The target is bL17, a protein of the large subunit of the bacterial ribosome. The site in question combines helices, strands and the loops between them, and the binder is a nanobody. All structures and binding effects described here are computed, not measured.

Target sequence: MRHRCKVPQLGLPADQRKALLRSLATQLILHGQITTTLAKAKAVRAEVDHIITLAKDGSLSARRQAMGYIYDKQLVHALFEGAQARYGNRNGGYTRVVRTLRRRGDNAPMAIIELM

Starting nanobody, numbered sequentially along the chain: QVQLQESGGGLVQPGGSLRLSCAASGFTFSDYSMYWVRQAPEKGLEWVSTIYKNGDWTYYKDSVKGRFTVSRDNAKNTLYLQMNSLKPEDAAQYYCARHAPAEGEFTYRGQGTQVTVSS

The two are predicted to dock like this:
């Protein structure tokens, strides 16, 4: 059974989509929030929730996996050092997506995605 | 109108300290993560430090970790950077920045404040 059938593909070839999601995830973790299209926010939410799950695990294997995805290795180390304190008593739901006003030029649905 | 104004730069000897301030106006300061970036001559902008909107999480570039401390006072709409043990490579124009509403660009920053480190 497919558990991700509602995750947007963003209309991109697979390699470009992966690069976009890695960049957005890195920016979300670096800044704690980003504003992007609703489709991009939904797509990156699953990736960031997974990265935070790895950070809570804290094992060397989990760290290597996160470092393979997030471009900034220093950022991964900072997340792993703090994840248990911030997320230790939360099981899932590490991000929140809130719809905002549509973008003027193309009327795209926009959202803020933020870390909990 | 978003406005950010940095201050506290100056000339300091290696090993010295400076405290930078960034006064924010024209937006709800406590709703945004803030960061410091710097630019040395003939170099691009370099990220230095980030602090989350409620001050509960901070990140640092490896080369400044342990020497620099970012903080904020949301009641005063002010961001700070305490810089200790300054080195010649820290000399740069320092800017505070607010995260852009879209996709990770540094959209809003001030005019900057100059930090010079000389022996």
């Amino acid at each position: 059974m497919r558990h991700r059938c509602k995750v947007p593909q963003l209309g991109l070839p697979a390699d470009q989509r992966k690069a976009l999601l890695r960049s957005l995830a890195t920016q979300l973790i670096l800044h704690g929030q980003i504003t992007t299209t609703l489709a991009k926010a939904k797509a990156v939410r699953a990736e960031v929730d997974h990265i935070i799950t790895l950070a809570k695990d804290g094992s060397l294997s989990a760290r290597r996996q996160a470092m393979g995805y997030i471009y900034d290795k220093q950022l991964v180390h900072a997340l792993f050092e703090g994840a248990q304190a911030r997320y230790g008593n939360r099981n899932g739901g590490y991000t929140r997506v809130v719809r905002t006003l549509r973008r003027r030029g193309d009327n795209a649905p926009m959202a803020i995605i933020e870390l909990m | 109108q978003v406005q950010l104004q940095e201050s506290g730069g100056g000339l300091v000897q290696p090993g010295g300290s400076l405290r930078l301030s960034c006064a924010a106006s024209g937006f709800t300061f406590s709703d945004y993560s803030m960061y410091w970036v710097r630019q040395a001559p003939e170099k691009g902008l370099e990220w230095v430090s980030t602090i989350y909107k409620n001050g509960d999480w901070t990140y640092y570039k490896d080369s400044v970790k342990g020497r620099f401390t970012v903080s904020r006072d949301n009641a005063k709409n002010t961001l700070y950077l305490q810089m200790n043990s300054l080195k010649p490579e820290d000399a740069a124009q320092y800017y505070c920045a607010r995260h852009a509403p879209a996709e990770g660009e540094f959209t809003y920053r001030g005019q900057g404040t100059q930090v010079t480190v000389s022996s």

The starting design, which serves as the first lead, sets CDR1 beside target H31, spreads CDR2 from target L30 to R86 and E114, and runs CDR3 along the strand bearing target T35.

The first mutant alters three CDR2 aromatics: Y to L at position 52, W to N at 57 and Y to F at 59. Binder Y52 hydrogen-bonds to the backbone of target I29 and lies against H31, G32, R86 and L115. Binder W57 meets target L79, G82 and R86, while binder Y59 covers target L30, L75 and A78. Computed binding goes down sharply. No reliable pose emerges, and the loss cannot be assigned to any one ring.

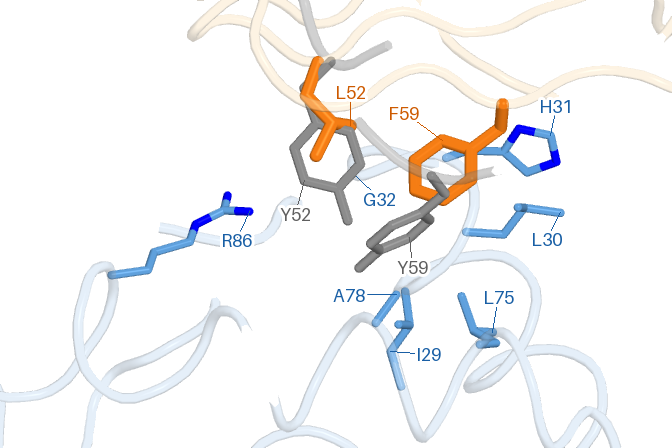
Y to L at position 52 and Y to F at 59 near target I29, L30 and R86, with old side chains gray, new ones orange and target residues blue. These views use one predicted model apiece and draw its polar contacts as dashes; the text follows the consensus of the predictions, so the two can differ.

In CDR3, the next mutant combines A to I at position 100, P to I at 101 and G to D at 104. Binder A100 has no stable contact, P101 hydrogen-bonds through its backbone to target T35, and binder G104 grazes target H31. The predicted effect is positive, and this becomes the current lead. Binder I100 takes over the backbone pairing with target T35 and rests on H31, whereas binder I101 and D104 touch little. Added packing may explain the gain, though no substitution is isolated.

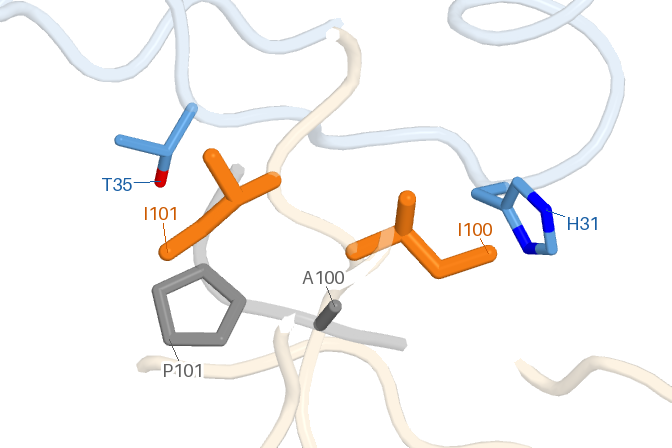
A to I at position 100 and P to I at 101, with target H31 and T35.

Y to I at position 52 replaces only the tyrosine lodged among target I29, H31 and R86. It is predicted to be severely damaging, and the nanobody can no longer be placed with confidence. Isoleucine probably cannot substitute for a flat ring tipped with a hydrogen-bonding hydroxyl.

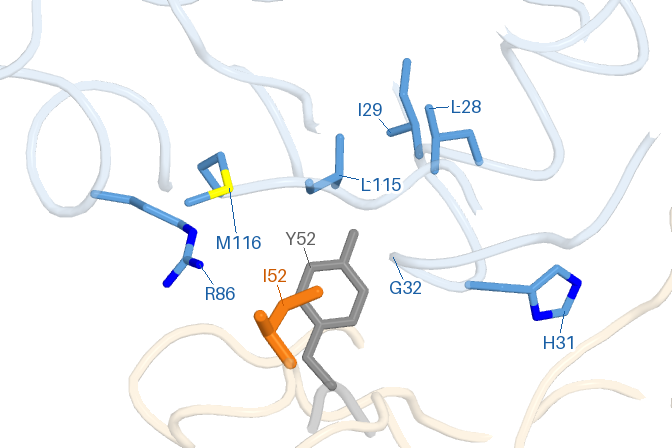
Y to I at position 52, with target I29, H31, R86 and L115.

Another mutant carries T to V at position 50, K to R at 53 and I to P at 101. In the current lead these residues respectively hydrogen-bond to target H31, form a salt bridge with E114 and brush T35. Computed binding goes down. Binder V50 lacks the hydroxyl for its hydrogen bond, R53 keeps the salt bridge, and P101 reclaims the backbone pairing from I100, which leaves target H31. Poorer engagement of that histidine is a plausible cause.

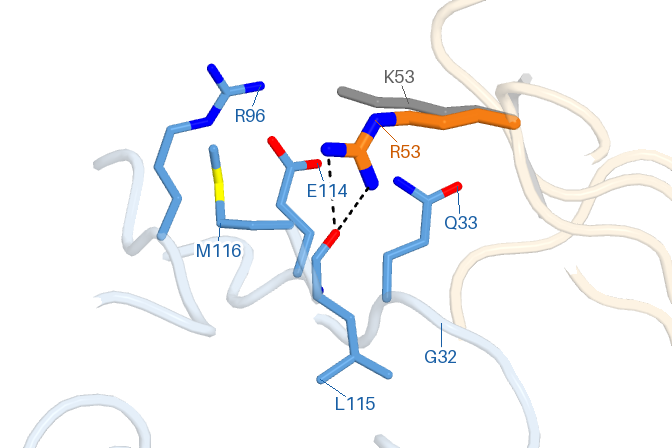
K to R at position 53, with target R96, E114 and L115.

D to I at position 56 replaces the salt-bridge partner of target R86. The predicted effect is strongly negative. No dependable pose remains, perhaps because a hydrocarbon side chain offers the arginine no countercharge.

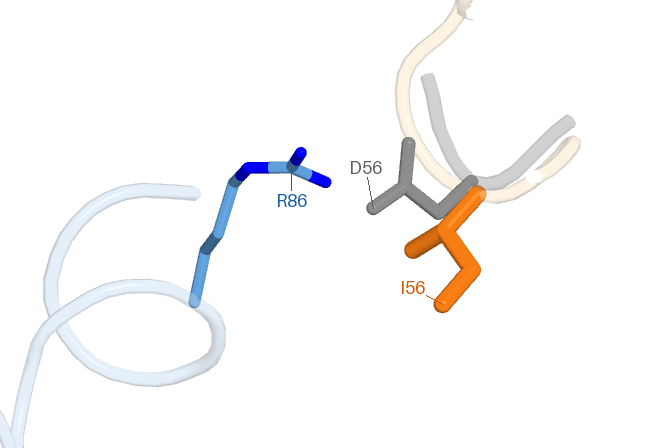
D to I at position 56, with target R86.

I to F at position 100 comes with I to D at 101. The first isoleucine touches target H31 and pairs with the T35 backbone, while the second only skims T35. The combination is predicted to be advantageous and becomes the current lead. Binder F100 keeps the backbone bond and spreads over target Q27, H31 and I34, and binder D101 settles against target T35. The broader ring seems to fill the space between helix and strand, although either substitution could contribute.

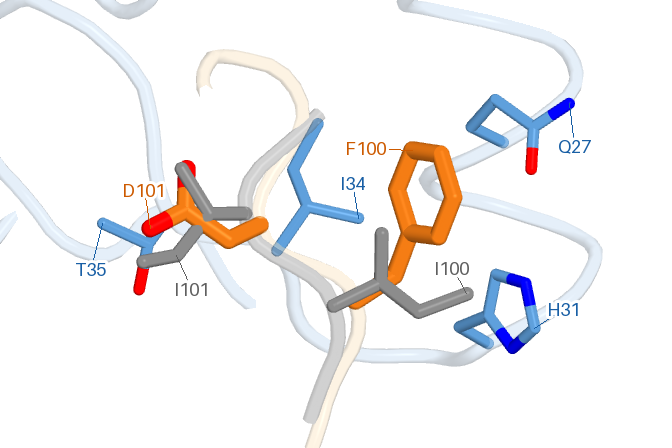
I to F at position 100 and I to D at 101, with target Q27, H31, I34 and T35.

F to T at position 100 exchanges that ring, seated on target Q27, H31 and I34, for a small polar group. Computed binding falls steeply. Binder T100 scarcely reaches target T35, the backbone bond is gone, and binder T50 loses target H31. The ring apparently steadies neighbouring contacts as well as making its own.

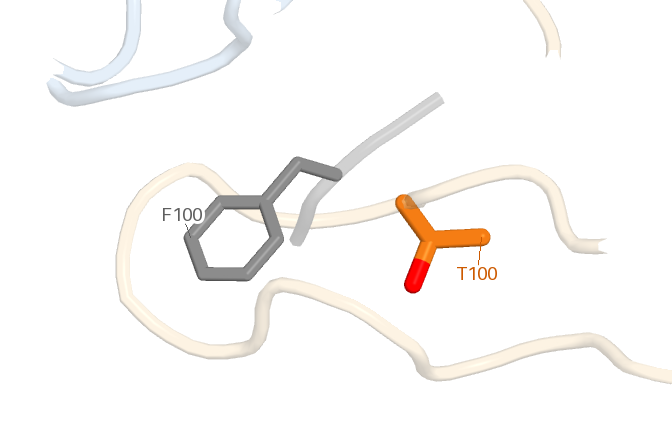
F to T at position 100, with the old binder laid onto the new pose and no target residue near enough to draw.

Y to H at position 32 is paired with D to S at 56. Binder Y32 lightly touches target Q33 and I112, and binder D56 bridges to target R86. The pair is predicted to weaken binding greatly. Both new residues make only marginal contact, with target Q33 and R86 respectively. The lost salt bridge is the likelier cause, but position 32 is not tested alone.

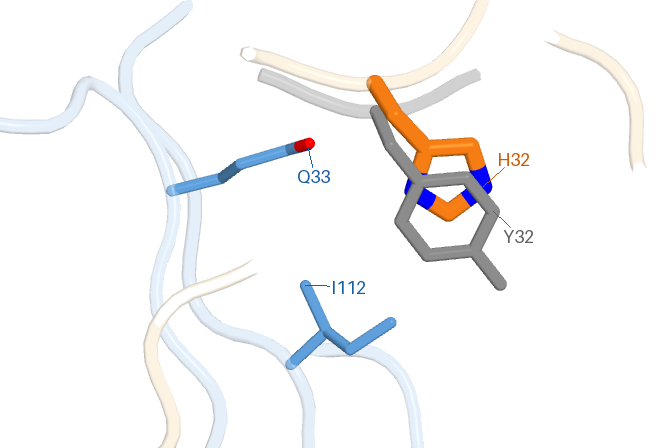
Y to H at position 32, with target Q33 and I112.

A mutant spanning all three CDRs has D to Q at position 31, Y to N at 52 and H to L at 99. The original residues hydrogen-bond to target Q33, I29 and T35 respectively, the first through its own backbone. The predicted effect is heavily negative, with no trustworthy pose. This fits a need for binder Y52, though the other substitutions may add to the loss.

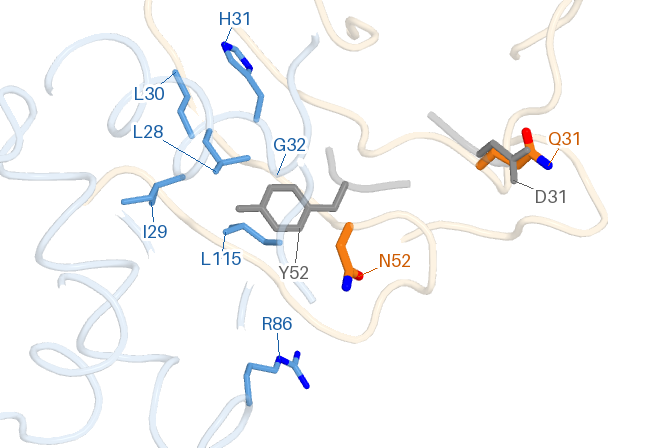
Y to N at position 52 and D to Q at 31, with target I29, H31 and R86.

F to Q at position 100 puts a flexible amide where the ring meets target Q27, H31 and I34. Computed binding drops by a wide margin. Binder Q100 just brushes target I34 and T35 and loses the backbone bond. Together with the threonine result, this suggests that the position needs hydrophobic bulk rather than length alone.

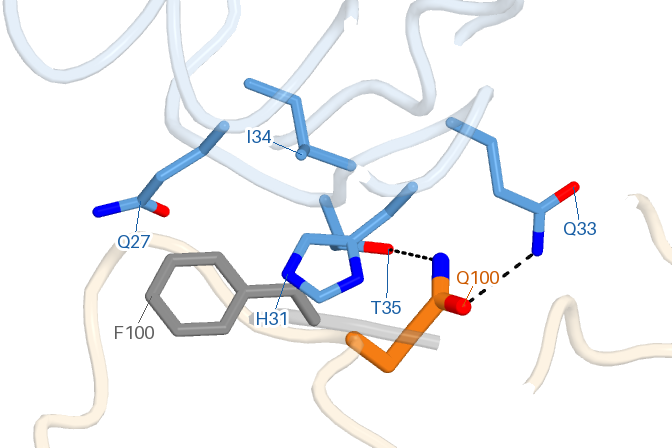
F to Q at position 100, with target Q27, H31, I34 and T35.

K to N at position 53 and E to G at 103 neutralise two charges. Binder K53 pairs with target E114, while binder E103 forms salt bridges with target K40 and R103 and a hydrogen bond with T36. The mutant is predicted to be highly damaging and yields no convincing pose. Lost charge pairing is a likely reason, and glycine may also loosen CDR3.

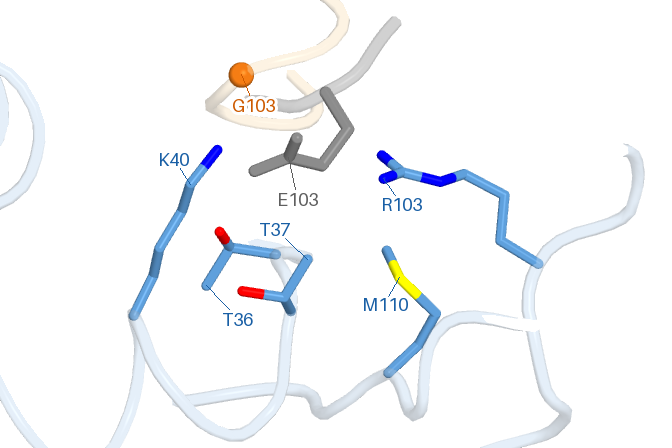
E to G at position 103, with target T36, K40 and R103.

D to N at position 56 keeps the shape of the residue facing target R86 but removes its charge. Computed binding goes far down. Binder N56 hardly touches the arginine, and binder T50 loses its hydrogen bond to target H31. Since isoleucine, serine and asparagine are all neutral, the negative charge appears to be what matters.

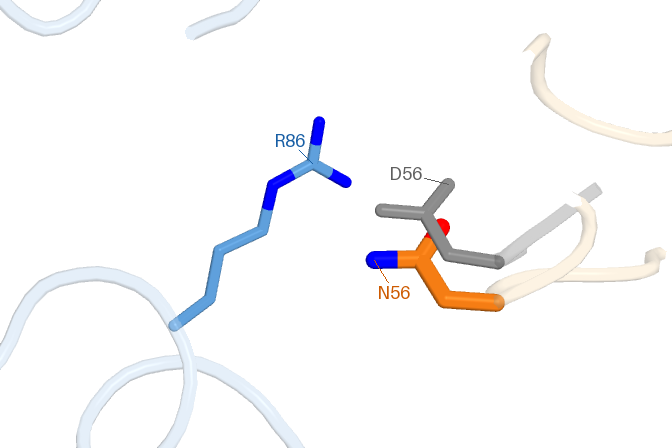
D to N at position 56, with target R86.

Next come Y to Q at position 52, Y to V at 59 and D to L at 101. The tyrosines lie on the target patches around H31 and L75 respectively, and the aspartate on target T35. Together they are predicted to weaken binding severely. Without a reliable pose their shares are unclear, though much aromatic surface is removed.

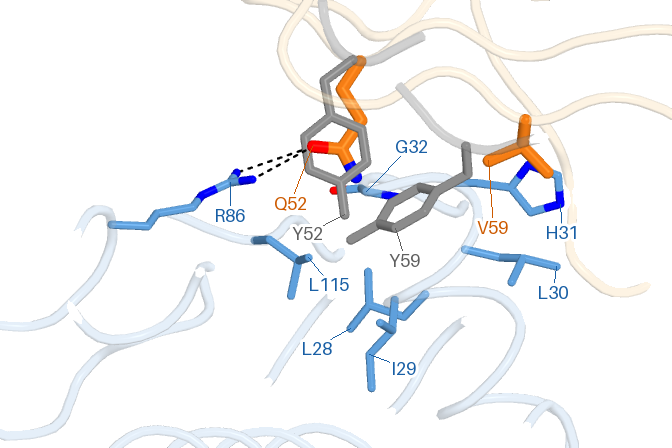
Y to Q at position 52 and Y to V at 59, with target I29, L30, H31 and R86.

S to Q at position 33, Y to W at 52 and F to Q at 100 replace three residues around target H31, the serine bonding to its backbone and both rings leaning on it. The predicted effect is strongly negative, and the pose is uncertain. Glutamine at 100 is already costly alone, so the tryptophan cannot be judged separately.

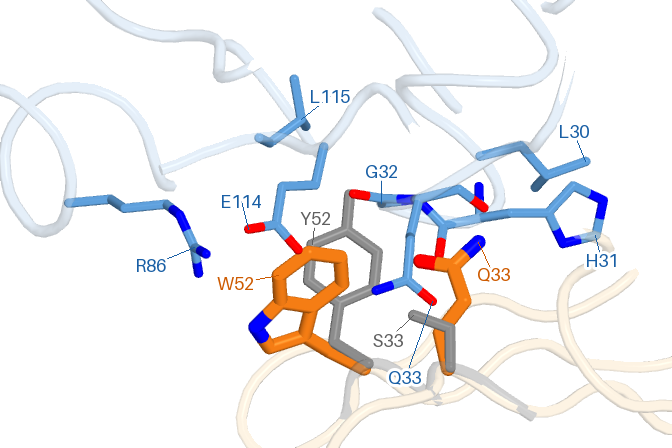
Y to W at position 52 and S to Q at 33, laid onto the earlier design's pose, with target H31, G32 and R86.

Y to N at position 52 recurs with D to L at 101, replacing residues that touch target I29 and T35 respectively. Computed binding is again much lower, with no secure placement. Asparagine is probably too short to reproduce the tyrosine's contacts, although the leucine may also count.

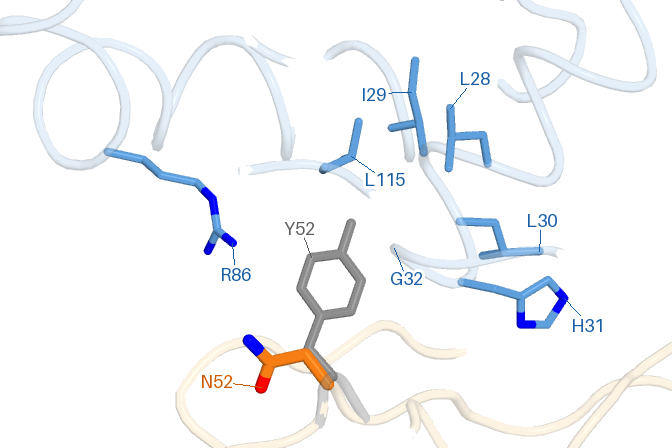
Y to N at position 52, laid onto the earlier design's pose, with target I29, H31 and R86.

H to N at position 99 changes a residue that rests on target I34 and hydrogen-bonds to T35. It is predicted to strengthen binding and is carried forward. Binder N99 keeps the hydrogen bond and now lies against target Q33. The smaller amide may fit the strand more easily, but the contacts do not clearly explain the gain.

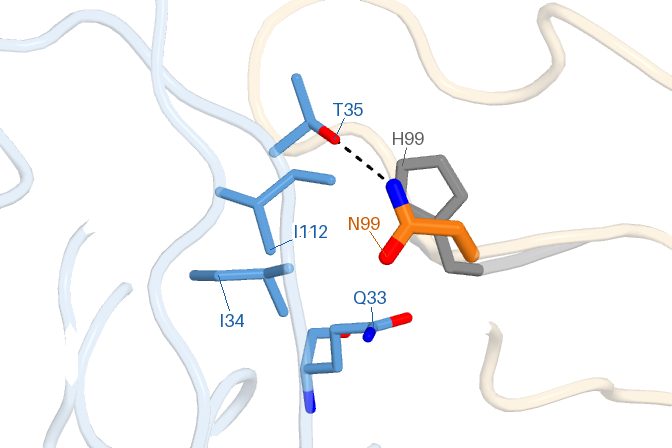
H to N at position 99, with target Q33, I34 and T35.

This mutant is the best overall, with predicted binding far above that of the start. It retains H to N at position 99, A to F at 100, P to D at 101 and G to D at 104, all in CDR3.

Final sequence: QVQLQESGGGLVQPGGSLRLSCAASGFTFSDYSMYWVRQAPEKGLEWVSTIYKNGDWTYYKDSVKGRFTVSRDNAKNTLYLQMNSLKPEDAAQYYCARNFDAEDEFTYRGQGTQVTVSS

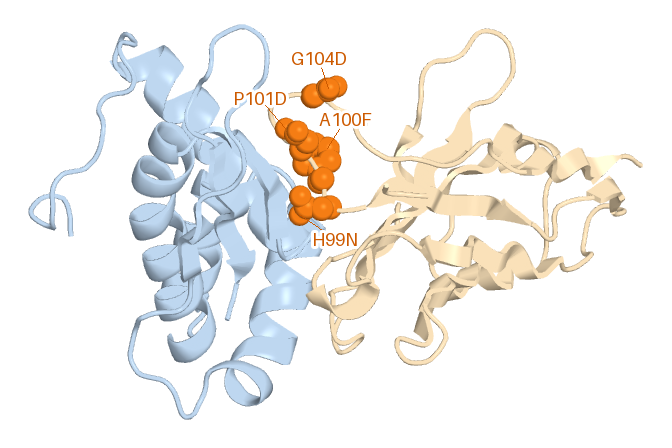
The whole final complex, with the target pale blue, the binder pale orange and side chains that differ from the start as orange spheres.

Against bL17, the predictions favor a binder that flanks target H31 with aromatic rings, pairs its backbone with target T35 and answers nearby charges. Single substitutions give the clearest support to four binder residues: a tyrosine at 52 that both packs and hydrogen-bonds, an aspartate at 56 facing target R86, a small amide at 99, and a large hydrophobic side chain at 100, with phenylalanine in the best design. Contacts and combined mutants more tentatively favor a hydroxyl at binder position 50, aromatics at 57 and 59, a positive charge at 53 for target E114, and a negative charge at 103 for target K40 and R103. The predictions argue against replacing binder Y52, neutralising position 56, or placing a polar side chain at position 100.